A nanobody against a CHC2 zinc finger protein

The surface covered by this nanobody was a patch of strands and loops on a CHC2 zinc finger domain-containing protein from Lachnospiraceae. A loop presented phenylalanine, alanine and cysteine side by side, with a methionine, histidines and lysines nearby.

Target sequence: MSIFAKVKERVTAIDAFRYYGIAVNNKGMCCCPFHNDKHPSMKVDNRYHCFACGADGDVIDFVSNYFGLSIIDSVKKLNEDFFLGIEFGYDNGKTYR

Starting nanobody: QVQLVETGGGLVQPGGSLKLSCAASGSISSFDFLGWYRQAPGKQRELVATMASDGTTNSEDSVKGRFTISRDNAKNTVYLQMNSLKPEDTAVYYCNAVDVGYDFDMYWGQGTQVTVSS

The predicted pose of the binder on its target:
């Protein structure tokens, strides 16, 4: 299982939204962080989709777009911030289960 | 519970125009978002254009300047004017209506085929 799959298995988009300070209501709706939005226009669960601007993705896409990070740096950030303990094996490159 | 029915699709030559209509079985004025999506064979459904309840519109970059979403609340109908059509616009086009108020409700039409070919 790739490091990308391991992260997505353990952190949902809604988990990350809440951790990084985006309020998500009981219906899974939030104000979209990718356009100037005063009303909830984005549905978030394991993925996100904005009905106003079309922003869409998984938790890694969210971190990449929200913080302006590469995909690999987004995975590293999620690993660190959520204490996932995923090893990035430069010395062997092996994928954990 | 609102039903949406798309019409106006068909075969058109590159550079041509079509106007899609989406007739709703009930009032469209209360929806927070009205939209058009499309799905080409082997591809994911993608946003084409949306209109918020305040009239603000947004459209995908590839259709900006060519496609315009509009509505007629009296007729409970949403439109997509498609100009300067290209073969890559070939897809099934779906109407969408979203109410994010007290309960989240989302409605889709059955779709209408648009084919752009020489």
């Amino acid at each position: 299982m790739s490091i990308f799959a391991k992260v997505k298995e353990r952190v949902t988009a809604i988990d990350a939204f809440r951790y990084y300070g985006i309020a998500v209501n009981n219906k899974g709706m939030c104000c979209c962080p990718f356009h100037n939005d005063k009303h909830p226009s984005m549905k978030v669960d394991n993925r996100y989709h904005c009905f106003a601007c079309g922003a869409d993705g998984d938790v890694i896409d969210f971190v990449s777009n929200y913080f302006g990070l590469s995909i690999i740096d987004s995975v590293k950030k999620l690993n660190e911030d959520f204490f996932l303990g995923i090893e990035f094996g430069y010395d062997n490159g092996k994928t954990y289960r | 519970q609102v039903q949406l029915v798309e019409t106006g699709g068909g075969l058109v030559q590159p550079g041509g125009s079509l106007k899609l209509s989406c007739a709703a079985s009930g009032s469209i004025s209360s929806f927070d978002f009205l939209g058009w999506y499309r799905q080409a064979p082997g591809k994911q459904r993608e946003l084409v254009a949306t209109m918020a309840s305040d009239g603000t519109t947004n459209s995908e970059d590839s259709v900006k300047g060519r496609f315009t979403i509009s509505r007629d609340n009296a007729k409970n109908t949403v439109y997509l004017q498609m100009n300067s059509l290209k073969p890559e616009d070939t897809a099934v086009y779906y109407c969408n209506a979203v109410d994010v108020g007290y309960d989240f409700d989302m409605y889709w039409g059955q779709g209408t085929q648009v084919t752009v070919s020489s």

All structures, and all judgments of whether binding rose, fell or held, were computed rather than measured. Numbering runs sequentially along each chain, without an antibody scheme. At each step a script mutated the parent sequence, meaning the best nanobody so far.

The first mutation was F to R at position 33 in CDR1, where the ring lay against the target's S41, F51 and A52. The change was predicted to hurt binding. No reliable pose emerged, probably because a flexible, charged side chain replaced a ring on a largely nonpolar patch.

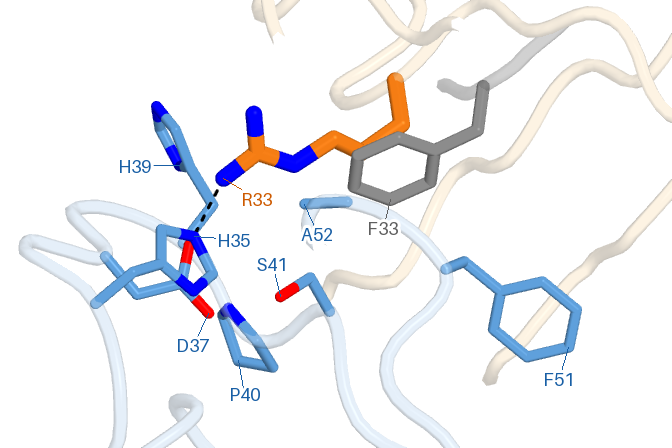
F to R at position 33, with the old side chain gray, the new one orange and target residues, including S41, F51 and A52, blue. Throughout, dashed lines are the polar contacts of just the one model drawn; the text goes by what most predictions agree on, which may be fewer bonds.

Next came F to W at position 33, replacing the same ring. This variant behaved as an improved binder in the predictions and became the parent sequence. W33 kept the contacts with target S41, F51 and A52, and its broader ring presumably covered them better, although binder T50 lost its hydrogen bond to the A52 backbone.

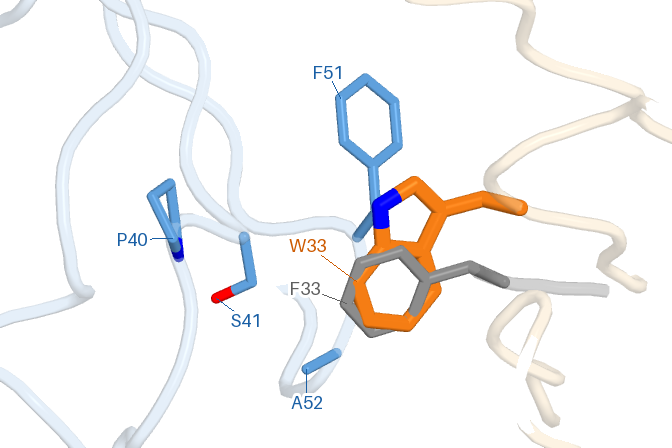
F to W at position 33, with target P40, S41, F51 and A52.

Step three was N to R at position 58 in CDR2, where asparagine touched target A52 and hydrogen-bonded to its backbone. Predicted affinity stayed about the same, and the parent sequence stood. R58 lay against target C53 instead, while binder L47 picked up C53 and binder T50 picked up A52, perhaps offsetting the lost bond.

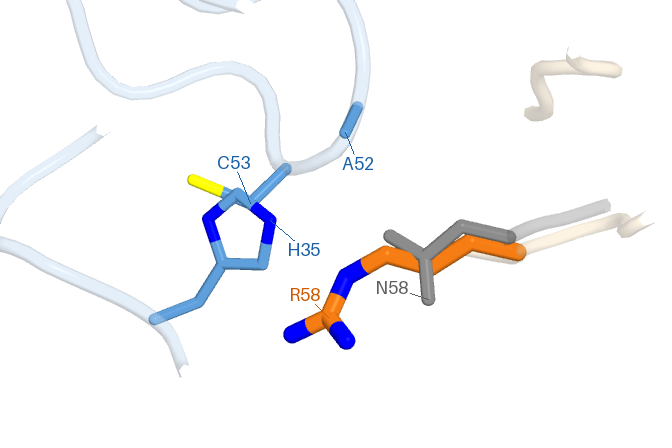
N to R at position 58, with target H35, A52 and C53.

Step four combined T to E at position 50, N to D at 58 and F to L at 104. T50 and N58 had bonded to the target backbone at F51 and A52 respectively, and F104 in CDR3 had rested on target M29, K43 and F51. Together the mutations yielded a far looser predicted binder, with no dependable pose. Carboxylates may have suited that backbone poorly, but no single mutation could be blamed.

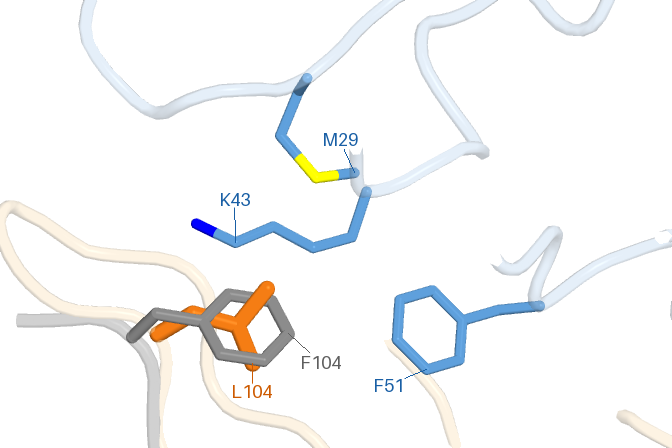
F to L at position 104, overlaid on the parent's pose, with target M29, K43 and F51.

Step five was T to S at position 50, where threonine touched target F51 and bonded to its backbone. Once serine was introduced, the modelled interaction strengthened, and the mutation was carried forward. S50 bonded to the backbone of both F51 and A52 and sat against A52, while binder L47 reached target C53. Dropping the methyl group may have freed the hydroxyl to fit this loop.

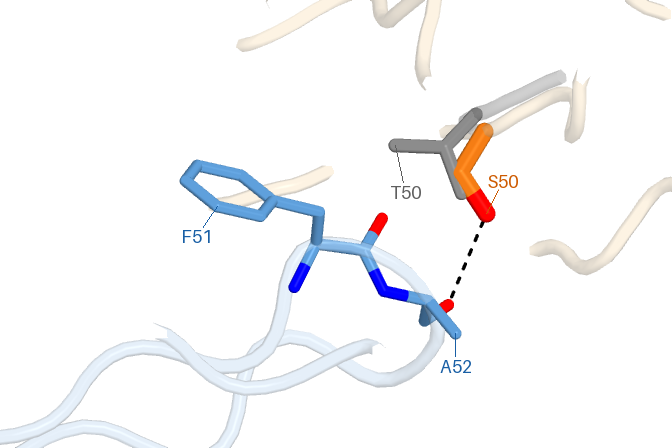
T to S at position 50, with target F51 and A52.

Step six made S to L at position 50, G to E at 101 and F to Q at 104. S50 had held the target's loop backbone, G101 had grazed its K27, and F104 had covered its K43 and F51. The set hurt predicted binding badly and left the pose uncertain. Losing the hydroxyl, the ring or both could have been responsible.

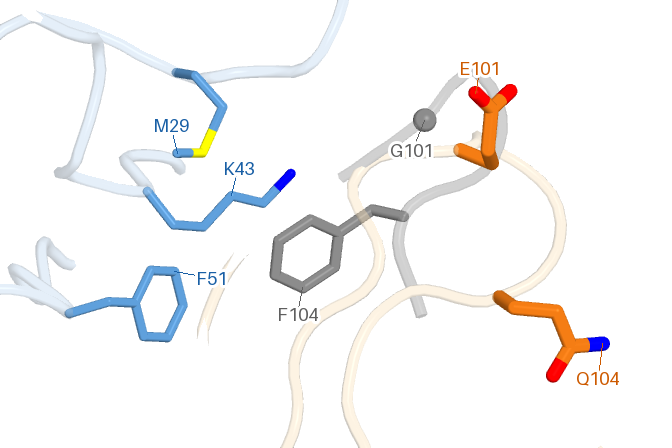
F to Q at position 104 and G to E at 101, overlaid on the parent's pose, with target M29, K43 and F51.

Step seven made W to F at position 33, S to T at 50 and F to L at 104, all residues that had contacted target F51. The variant was modelled as a severely compromised binder and could not be placed reliably. It undid both earlier gains, yet differed from the starting nanobody only by L104, suggesting that leucine also stood in poorly for the ring.

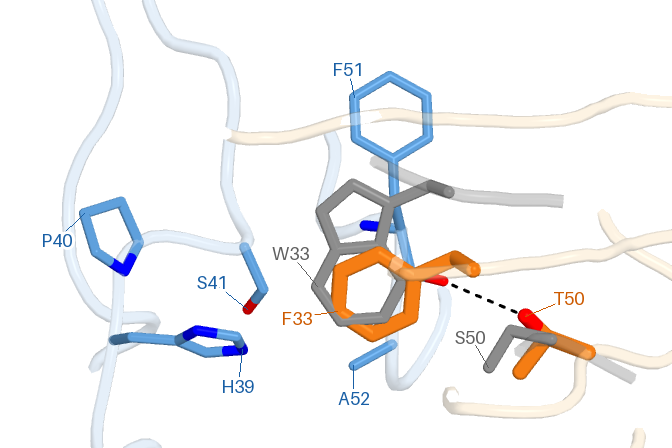
W to F at position 33 and S to T at 50, with target P40, S41, F51 and A52.

Step eight was M to E at position 106 in CDR3, where methionine leaned on target F51. Computed affinity was essentially unchanged, so M106 stayed. Glutamate scarcely reached F51, which suggested that this contact was dispensable.

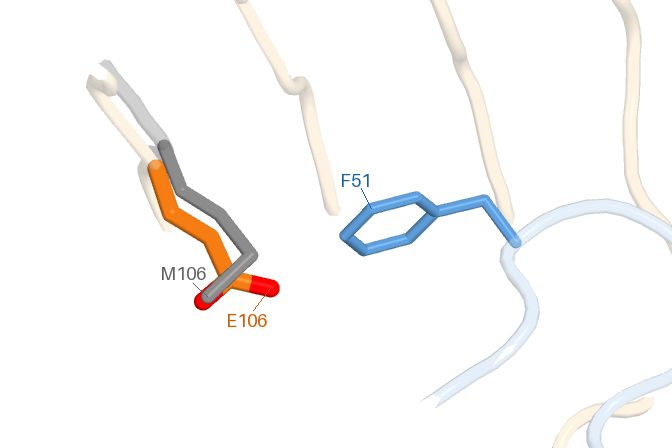
M to E at position 106, with target F51.

Step nine was V to T at position 100, a CDR3 residue lying on target M29. It yielded a predicted binder roughly equivalent to the parent sequence and was not kept. Threonine still met M29, probably because it shares valine's branched shape, though binder S50 lost its bond to the target's F51 backbone.

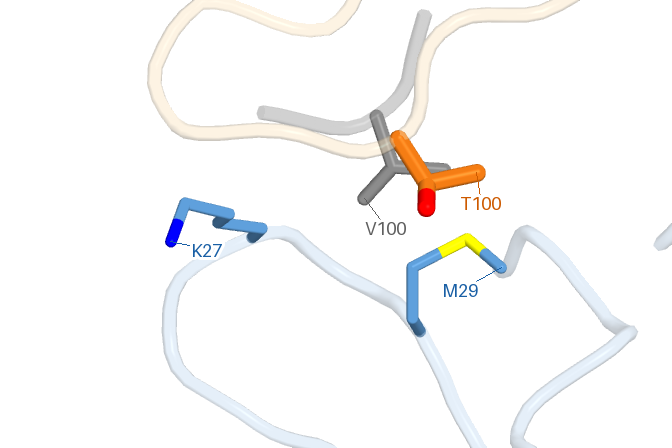
V to T at position 100, with target K27 and M29.

Step ten was V to I at position 98 in CDR3, where valine abutted target F51. With isoleucine in place, the modelled interaction weakened. I98 still touched F51, and binder T56 and N58 gained contact with target H39 and A52 respectively, but N58 lost its bond to the A52 backbone and binder S50 its packing on A52. The backbone bond from binder Y102 to target K27 also went. The extra bulk may have nudged the interface out of register.

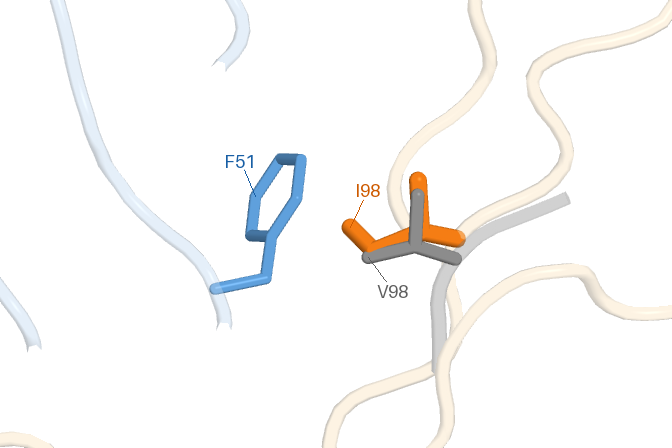
V to I at position 98, with target F51.

Step eleven combined N to Y at position 96, V to W at 100 and F to Q at 104. On the target, N96 had brushed F51, V100 had met M29, and F104 had covered K43 and F51. These changes were predicted to hurt binding greatly, and no trustworthy pose remained. Crowding by the new rings and loss of the old one were both plausible causes.

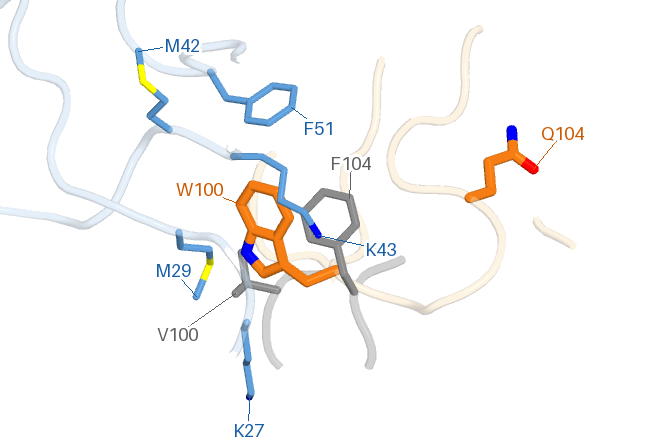
V to W at position 100 and F to Q at 104, with target K27, M29, K43 and F51.

Step twelve was F to W at position 104 alone, over target K43 and F51. The variant behaved as a poorer binder in the calculations. W104 kept those contacts, added target M29 and bonded to the K27 backbone, but binder S50 and N58 lost their bonds to target A52, and S50 its packing there. The larger ring seemed to gain locally at the expense of CDR2.

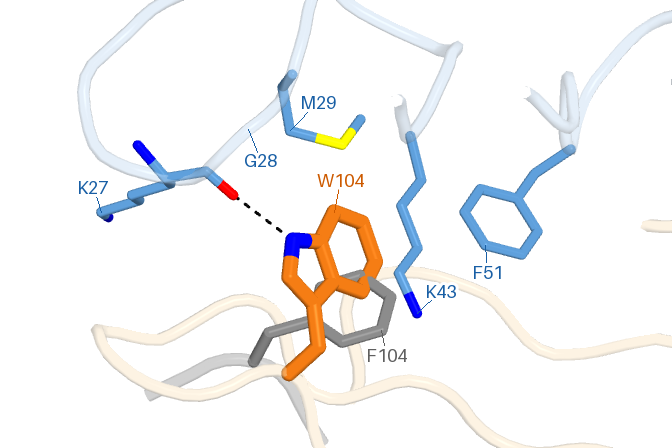
F to W at position 104, with target K27, M29, K43 and F51.

Step thirteen combined N to R at position 58, G to R at 101 and M to E at 106. On the target, N58 had bonded to the A52 backbone, G101 had grazed K27, and M106 had leaned on F51. Predicted affinity rose, and all three entered the parent sequence. R58 lay on target H35 and A52, R101 made a backbone hydrogen bond to K27, and E106 hardly met F51. Binder V100 also gained a backbone bond to K27 as Y102 lost its own, W33 bonded to the target's P40 backbone, and S50 released that of F51. The mutations at 58 and 106 had each been neutral in earlier parents, so the gain may have come from R101 or from the combination.

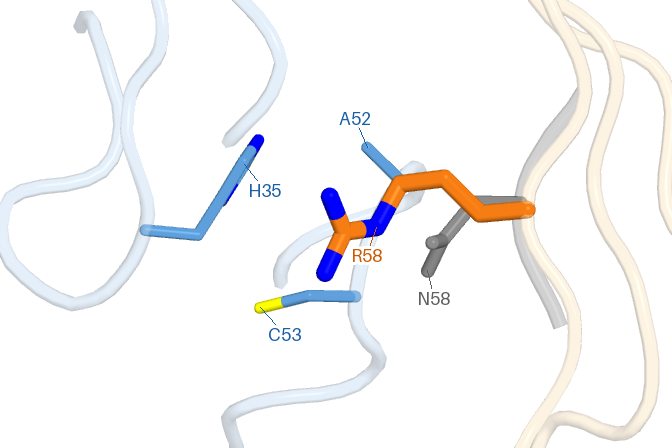
N to R at position 58, with target H35, A52 and C53.

Step fourteen made N to D at position 96, V to I at 98 and F to V at 104. All had bordered target F51, N96 only faintly, and F104 had also reached M29 and K43. The result was a far looser predicted binder without a settled pose. I98 had already been unfavorable alone, and removing the ring probably compounded that.

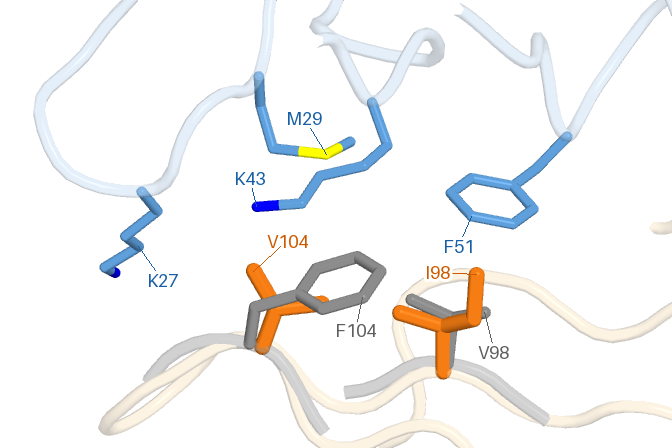
F to V at position 104 and V to I at 98, overlaid on the parent's pose, with target K27, M29, K43 and F51.

Step fifteen made S to A at position 50, F to Y at 104 and E to G at 106. On the target, S50 had bonded to A52, F104 had spanned M29, K43 and F51, and E106 had skimmed F51. Once these were introduced, the computed interaction weakened sharply and the pose became unreliable. Removing a bonding hydroxyl at 50 or adding one at 104 might explain it, as might a floppier CDR3.

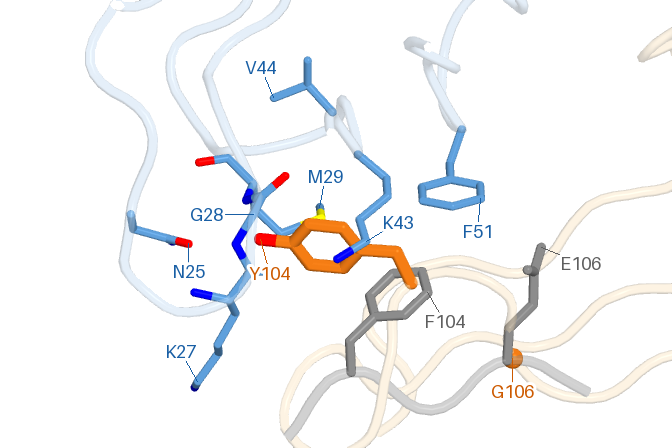
F to Y at position 104 and E to G at 106, overlaid on the parent's pose, with target K27, M29, K43 and F51.

Step sixteen made S to T at position 50, R to Y at 58 and D to Y at 105. S50 and R58 had shared target A52, R58 had also touched H35, and D105 had no lasting partner. The set was about neutral for predicted binding and was not adopted. T50 touched target F51 and bonded to its backbone, Y58 rested on A52, and Y105 stayed unengaged. Binder L47 moved from target C53 to F51, and W33 lost its bond to P40. The contacts did not explain why threonine carried no net cost here.

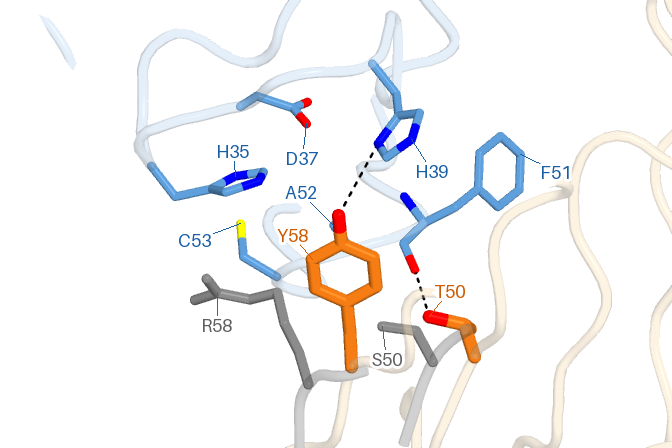
R to Y at position 58 and S to T at 50, with target H35, F51, A52 and C53.

Step seventeen made W to I at position 33, S to N at 50 and E to S at 106. W33 had engaged target P40, S41, F51 and A52, S50 had held A52, and E106 had skimmed F51. Predictions showed a greatly compromised binder with no credible pose. Loss of the broad ring was a likely contributor, though it was not isolated.

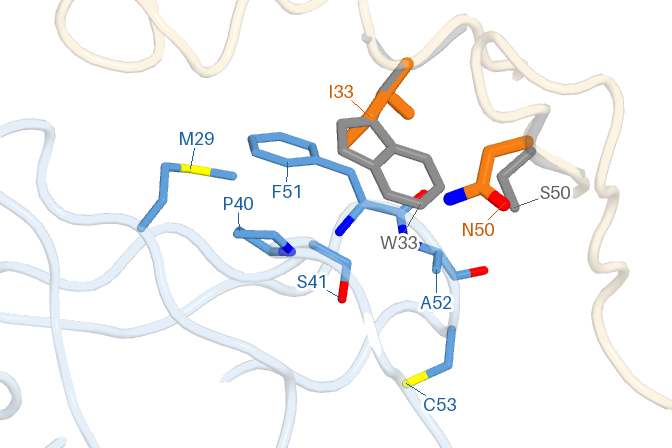
W to I at position 33 and S to N at 50, overlaid on the parent's pose, with target P40, S41, F51 and A52.

The best design came from step thirteen and carried W33, S50, R58, R101 and E106. It was predicted to bind far better than the start, with a confidently modelled interface.

Final nanobody: QVQLVETGGGLVQPGGSLKLSCAASGSISSFDWLGWYRQAPGKQRELVASMASDGTTRSEDSVKGRFTISRDNAKNTVYLQMNSLKPEDTAVYYCNAVDVRYDFDEYWGQGTQVTVSS

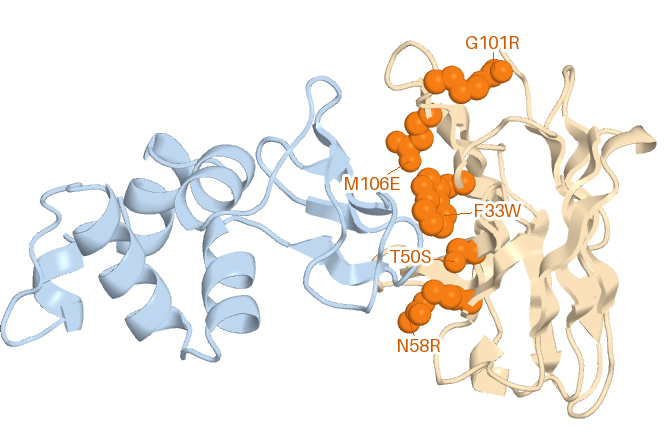
The final complex, with the target pale blue, the binder pale orange and side chains that differ from the start as orange spheres.

The predictions favored a binder that surrounded the target's F51 with well-fitted nonpolar side chains and hydrogen-bonded to the nearby backbone. On the nanobody, that meant tryptophan at 33, valine at 98, phenylalanine at 104 and a small hydroxyl at 50, where serine beat threonine in the direct comparison. Valine or threonine at 100 served for target M29. Framework Y37 on target H49, and L47 on C53 and G54, completed the interface but were never varied. Positions 58 and 106 were more forgiving, and R58, R101 and E106 were favored as a set. The predictions argued against arginine at 33, extra bulk at 98 and replacing F104, since every variant lacking it fared worse, although only tryptophan was tested there alone.